The starting design is a 114-residue nanobody modelled against a DUF2004 domain-containing protein from Eubacteriales.

Target: MDAVGKMLDEAEKLAEKAKAAIKAALADEDSRYHSVVTFFMEFHRDDVGPDIAAELFPGTDPSKLSFGEMVDFLKLKRFGSLVDDEMEQQVFIMDMSFNPEITDELMVIYFDLNQEIFCITHES

Starting nanobody: QVQLVETGGGLVQPGGSLRLSCTASGFTFSISIATWYRQAPGKQRELVAVIDSKFNQDNYTDSVRGRFTISRDNTKNMVYLQMNSLKPEDTAVYYCNVSRNSSWGQGTQVTVSS

This is the structural model for those sequences.
Amino acid sequence: MDAVGKMLDEAEKLAEKAKAAIKAALADEDSRYHSVVTFFMEFHRDDVGPDIAAELFPGTDPSKLSFGEMVDFLKLKRFGSLVDDEMEQQVFIMDMSFNPEITDELMVIYFDLNQEIFCITHES
Amino acid sequence: QVQLVETGGGLVQPGGSLRLSCTASGFTFSISIATWYRQAPGKQRELVAVIDSKFNQDNYTDSVRGRFTISRDNTKNMVYLQMNSLKPEDTAVYYCNVSRNSSWGQGTQVTVSS
């Protein structure tokens, strides 16, 4: 199994690793990622308005969700390479969304060659 | 269409310094992410450094941490990599990129040799 096939087999495990890192960053004001993950949660719970928030977090009262609880609603949208290389693309960027039909905002996780998180950011 | 031009590479002795520059054109940038990669002969292109200036964070691969500094000047559409305490294992072609742009520049060769 080549390196691309190994990364794809690990996608679900890496998604759980990313969610754990996001939760840790939310809980740690000194984390280099605290600001970006907090901004992402605030936007989707508080800034989109109550009707949209209810759609993003079904079965809940979004006004009572903690940011850590919201992380469990993140879904893997895309896991792929940083570059569009037709040969042996490396699977290094993970895009996560609460619901891509409703929000354009993505939580984006960069992984290095050792499957360690290199950067957590957001894209719109 | 994004165009990337890397400059500042060269031949340097171990322990020396170089400053790489990246000019990015063909876009209007409010994007927060810029990256440097490097590729040694026969190896895959690897992440070296990243900066997210919107959230004031940067990160580096362990082999360069404390020696390299990524920075950005959005008024000039420039990204920089300051490389100090260079080692022979830093020899590579260095490439910049912005966000997940799929086009690459030609890169700039860095050779660290005694």

Residues are numbered sequentially along each chain. All structures and effects described here come from computational prediction and may not reflect real binding.

The nanobody's CDR2 lies along the target strand running from F118 to E123 and places F55 against a neighbouring helix. I33 of CDR1 rests on target Y110 and T121, while R100 of CDR3 reaches target D95 and E123. Framework residues Q44 and L47 touch target Q90 and F118. Each mutant is compared with its parent, the best design up to that point.

## Mutant 1: F55N/S99I/R100Y

The F55N/S99I/R100Y mutant is predicted to bind far less tightly than the parent. No reliable pose emerges, so any explanation rests on the parent's contacts. Asparagine would shrink the surface that F55 lays on target S35, V36 and F39, and tyrosine cannot replace R100's salt bridges to target D95 and E123. S99 has little contact to lose.

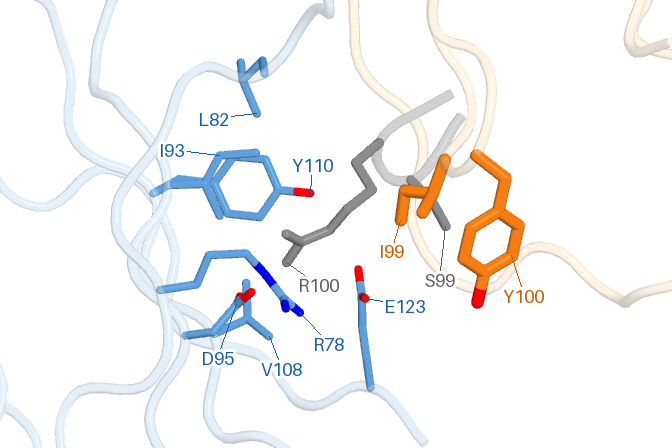
R100Y and S99I overlaid on the parent's pose near target D95, Y110 and E123, with old side chains gray, new ones orange and target residues blue. Each close-up shows one of several predicted models, with close polar atoms joined by dashes; the text counts only contacts that most of the models share.

## Mutant 2: I33Q/Q57Y

Introducing I33Q/Q57Y gives a large decline in predicted binding, with no dependable placement on the target. Glutamine brings a polar amide where I33 packs against target Y110 and T121. Tyrosine removes the amide with which Q57, lying against target Y33, hydrogen-bonds to the target I120 backbone. Either could be responsible.

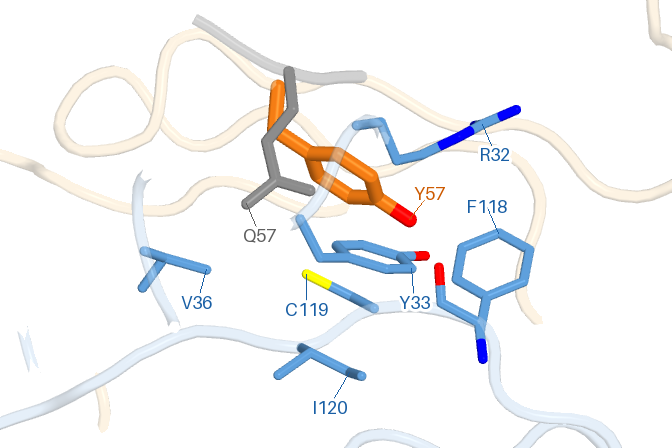
Q57Y overlaid on the parent's pose near target Y33 and I120.

## Mutant 3: V50W/Q57F

Predicted binding for V50W/Q57F is far worse than the parent's, and the pose is uncertain. V50 sits against target F118 and C119, where tryptophan may be too bulky. Phenylalanine at 57 cannot hydrogen-bond to the target strand.

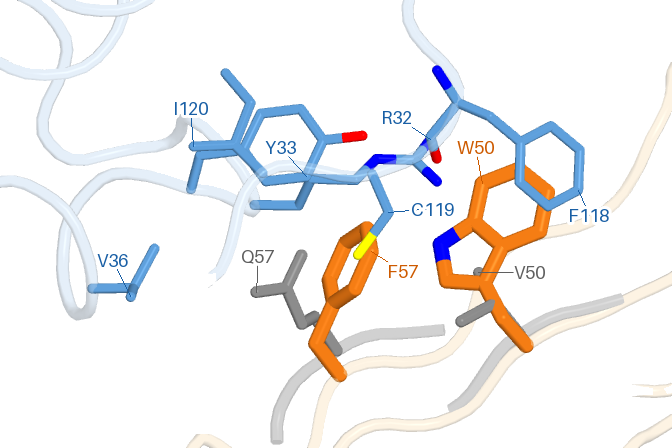
V50W and Q57F overlaid on the parent's pose near target Y33, F118, C119 and I120.

## Mutant 4: F55Q/N59I/S99M

The F55Q/N59I/S99M mutant is expected to bind much more weakly, and it yields no convincing complex. Besides losing the ring at 55, it loses the N59 amide, which hydrogen-bonds to target R32 and the F118 backbone. The share due to methionine at 99 is unknown.

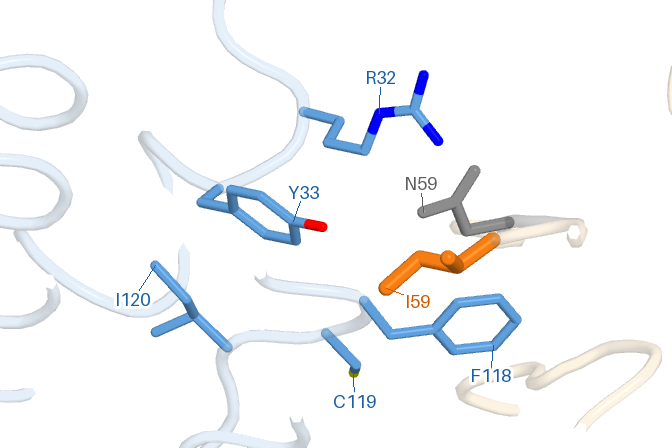
N59I overlaid on the parent's pose near target R32 and F118.

## Mutant 5: S99N

Substituting S99N improves predicted binding. Serine only grazes target Y110 and E123, and asparagine makes no consistent contact, but the nanobody's W104 now packs against target L82. The benefit may therefore be indirect, through the way CDR3 settles. This mutant becomes the parent.

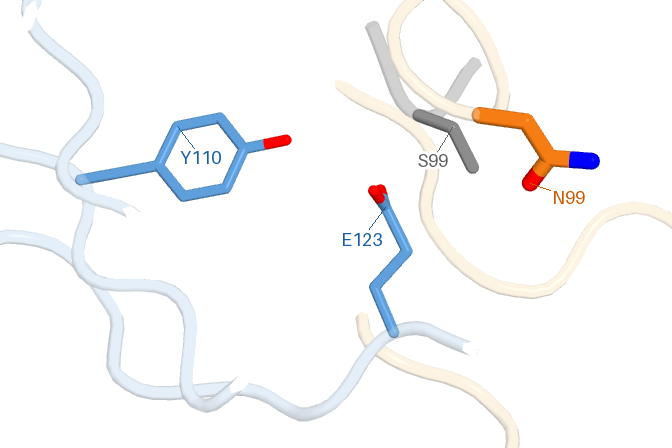
S99N beside target Y110 and E123.

## Mutant 6: I33V/N59D

Modelled binding of I33V/N59D is far worse than the parent's, and no clear pose is found. Valine offers less surface to target Y110 and T121. Aspartate might suit target R32, but unlike asparagine it cannot donate a hydrogen bond, which the target F118 backbone may require.

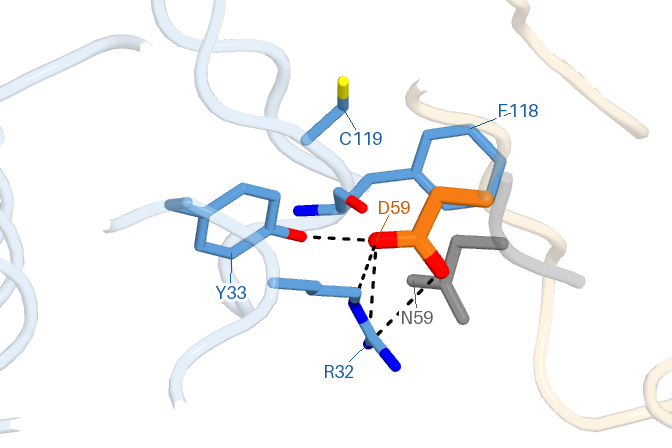
N59D near target R32 and F118.

## Mutant 7: D52Q/F55H

The D52Q/F55H mutant is expected to bind much less tightly, and it cannot be placed with confidence. D52 hydrogen-bonds to target T121, an arrangement that the longer glutamine may not reproduce. Histidine keeps a ring at 55, but a smaller, more polar one that may suit target V36 and F39 poorly.

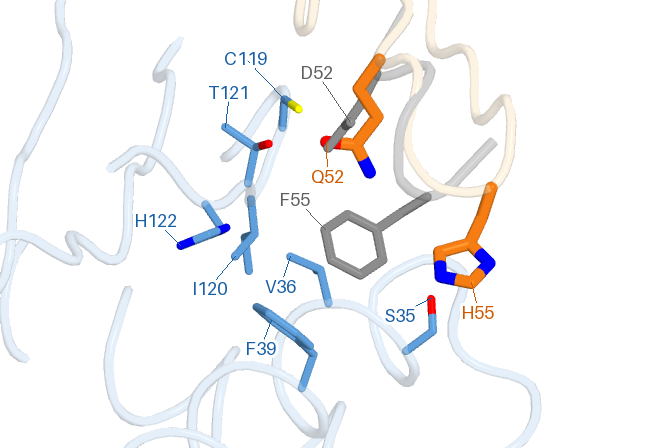
D52Q and F55H overlaid on the parent's pose near target V36, F39 and T121.

## Mutant 8: D52L/F55S/R100K

Introducing D52L/F55S/R100K sharply lowers predicted binding and leaves the pose unresolved. Leucine cannot hydrogen-bond to target T121, and serine is too small to cover the helix. Lysine retains the charge at 100, though these accompanying changes obscure whether it could replace arginine.

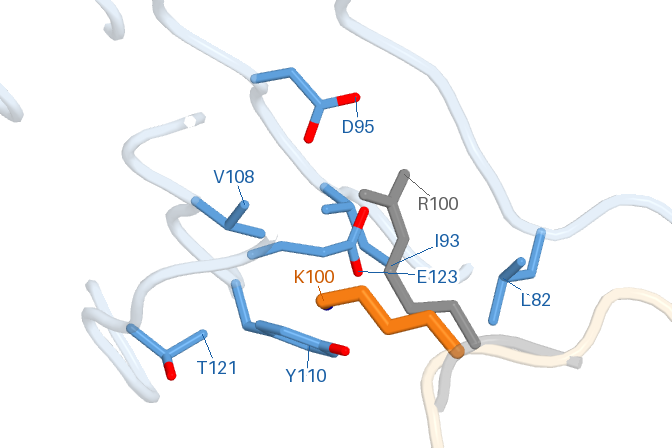
R100K overlaid on the parent's pose near target D95 and E123.

## Mutant 9: D52T/R100N

Predicted binding for D52T/R100N falls far below the parent's, again without a trustworthy pose. Both new residues are polar, but neither is charged. Threonine may miss target T121, and asparagine lacks the reach and charge that let R100 pair with target D95 and E123.

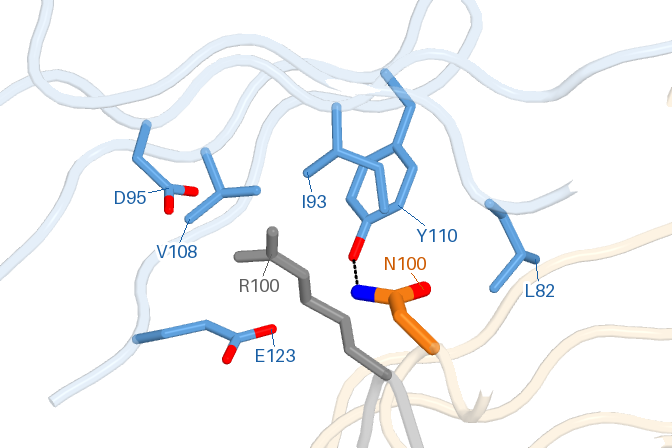
R100N near target I93, D95 and E123.

## Mutant 10: K54R/D58E

The K54R/D58E mutant is predicted to bind more tightly than the parent. Lysine only brushes target F39 and H122, whereas arginine hydrogen-bonds to target T121 and the H122 backbone. The neighbouring F55 gains a backbone hydrogen bond to target S35. Position 58 bonds to target R32 through its own backbone before and after, so arginine is the likelier, though unproven, source of the gain. Both substitutions are carried forward.

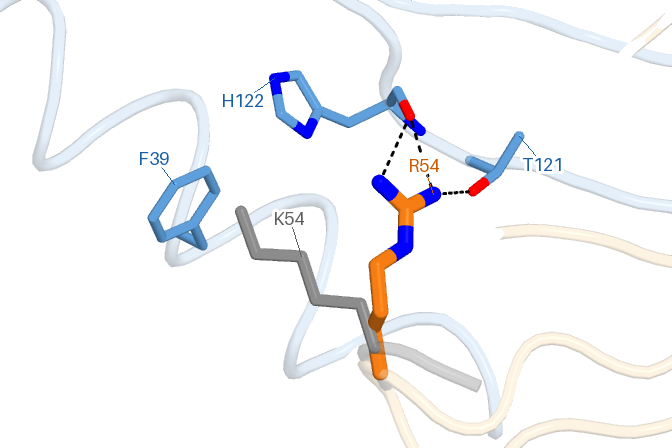
K54R beside target F39, T121 and H122.

## Mutant 11: I33Q/V50W/Q57L

Combining I33Q/V50W/Q57L produces a steep drop in predicted binding and no credible pose. Polarity at 33, bulk at 50 and the missing amide at 57 could each disturb contact with the target's F118–T121 stretch. Their effects cannot be separated.

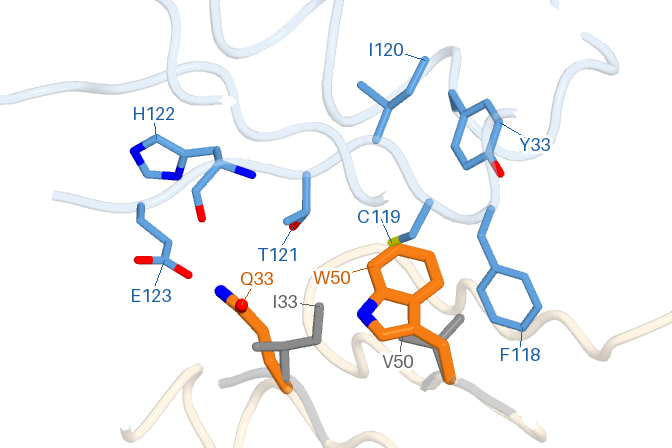
I33Q and V50W overlaid on the parent's pose near target F118, C119 and T121.

## Mutant 12: R54S/S102N

Computed binding of R54S/S102N is worse than the parent's. The short serine loses arginine's hydrogen bonds to target T121 and H122, and the F55 backbone bond to target S35 also disappears. Position 102 goes from no regular contact to a faint touch on target L82.

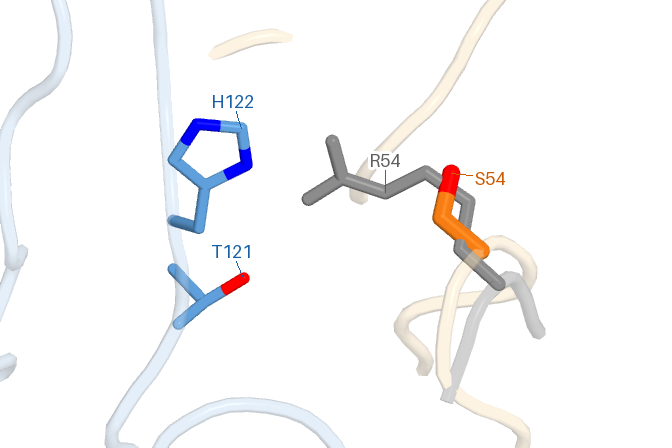
R54S near target T121 and H122.

## Mutant 13: R54M

Taken alone, R54M is expected to weaken binding. Methionine is long but lacks arginine's hydrogen-bond donors, and it only skims target H122. The bond from F55 to target S35 is again lost. In this pose, arginine's polar tip appears to supply something that length alone does not.

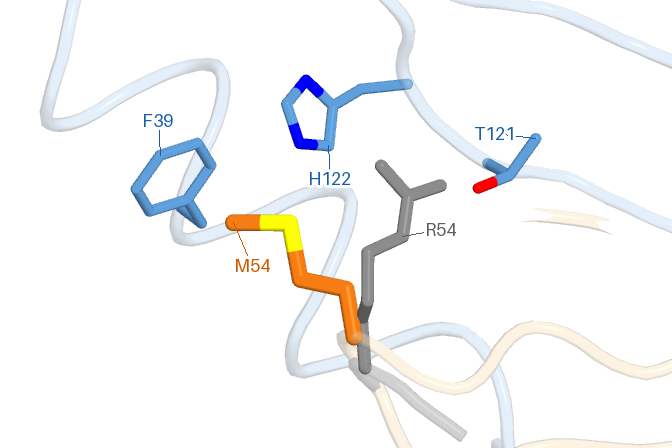
R54M near target F39, T121 and H122.

## Mutant 14: F55I

Introducing F55I causes a large decline in predicted binding. Phenylalanine spans target S35, V36 and F39, while isoleucine packs only on V36 and loses the backbone bond to S35. Nearby, Q57 trades its bond to the target I120 backbone for one to the R32 backbone, and I33 leaves target T121. Hydrophobicity is apparently insufficient here, and the broad ring may also help seat the surrounding loops.

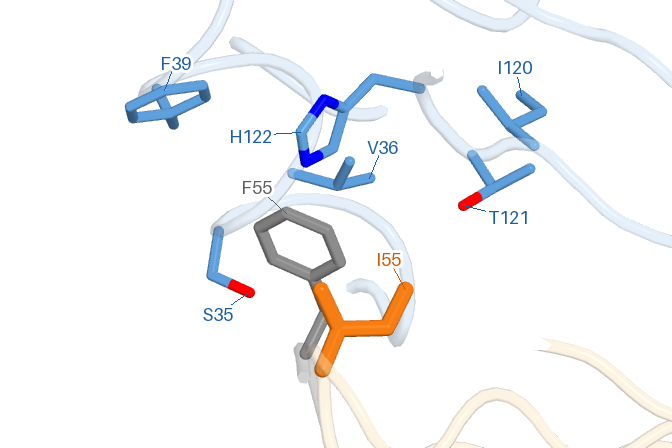
F55I against target S35, V36 and F39.

## Mutant 15: I31S/S53T/N56G

Predicted binding for I31S/S53T/N56G is better than the parent's. None of these positions makes a firm contact before or after, although S31 just reaches target S124. Instead the pose shifts: I33 adds packing on target V108 and E123, and framework Y37 meets target M87. R54 loses its bonds to target T121 and H122, and F55 its bond to S35, so those are evidently dispensable in the new pose. Glycine may let CDR2 bend differently, but no single substitution can be credited. All three are kept.

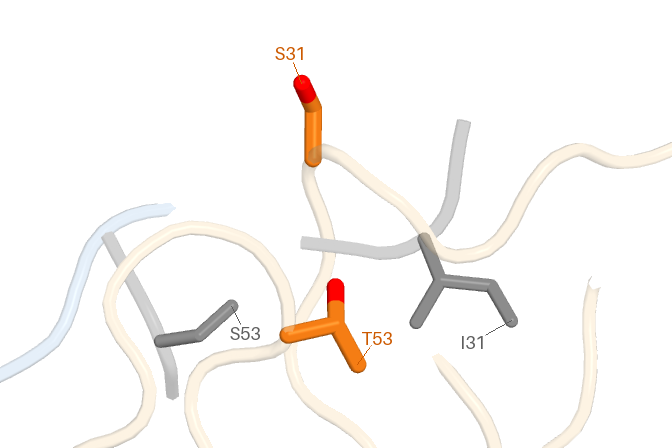
I31S and S53T, with the parent overlaid on the new pose and no target residue close enough to be drawn.

## Mutant 16: N59M/N99D

The N59M/N99D mutant is predicted to bind far less tightly than the parent. Methionine packs on target F118 and C119 but forfeits asparagine's hydrogen bond to the F118 backbone. Aspartate at 99 still lies against target E123, now setting like charges together. Framework Q44 and R45 also lose contacts with target E86 and M87. The lost bond and the repulsion are both plausible causes.

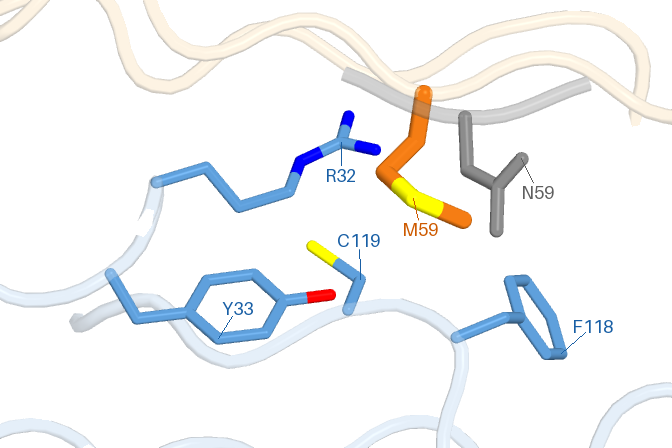
N59M beside target F118 and C119.

## Mutant 17: S31D/I33L

Introducing S31D/I33L improves predicted binding. Aspartate replaces serine's glancing contact with target S124 by a hydrogen bond to target H122. Leucine keeps the packing on target Y110 and T121 but gives up V108, H122 and E123. D52 also loses its bonds to target H122 and its packing on T121. The new bond from D31 may compensate, but the contacts do not fully explain the gain. Both substitutions are retained.

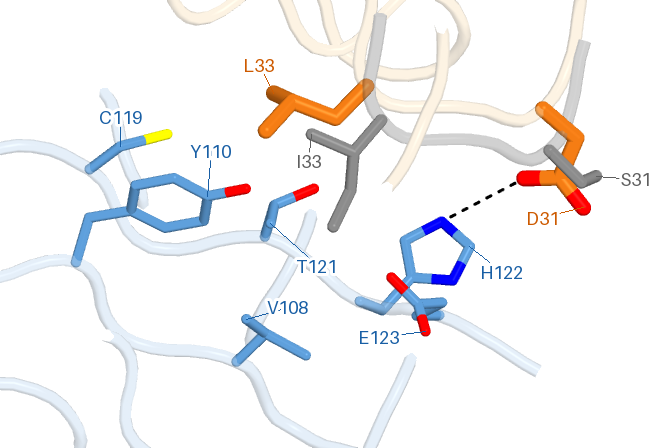
S31D and I33L near target Y110, T121 and H122.

## The final design

Mutant 17 is the best design overall. It differs from the start by I31D/I33L/S53T/K54R/N56G/D58E/S99N, has a confidently modelled interface and is predicted to bind far better.

Final nanobody: QVQLVETGGGLVQPGGSLRLSCTASGFTFSDSLATWYRQAPGKQRELVAVIDTRFGQENYTDSVRGRFTISRDNTKNMVYLQMNSLKPEDTAVYYCNVNRNSSWGQGTQVTVSS

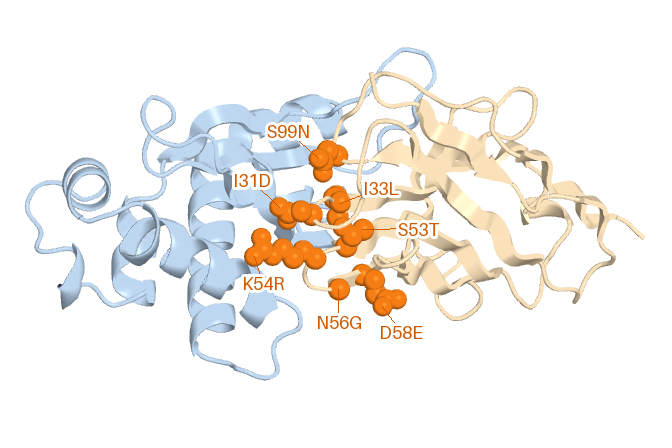
The whole final complex, with the target pale blue, the nanobody pale orange and the side chains that differ from the start as orange spheres.

The predictions favor a binder that covers the target's F118–E123 strand and the adjacent helix. The clearest preference is for phenylalanine at 55, spread across target S35, V36 and F39. Along the strand, they favor leucine or isoleucine at 33 against target Y110 and T121, and a compact valine at 50 against F118 and C119. Polar side chains complete this surface: D31 and D52 bond to target H122 and T121, and the amides of Q57 and N59 bond to the target backbone at I120 and F118.

Around this core, R100 supplies positive charge to target D95 and E123, and the neutral N99 lies against E123. Arginine is preferred at 54, although it ends up packing on target F39 without its earlier hydrogen bonds. Framework Y37, Q39 and Q44–L47 engage the target loop from E86 to Q90.

The predictions argue against smaller or more polar residues at 55, replacing the amides at 57 and 59, bulk at 50, a polar residue at 33, exchanging D52 or R100, and an acid at 99. Apart from F55I, these warnings rest on combined substitutions and are less certain for any one position.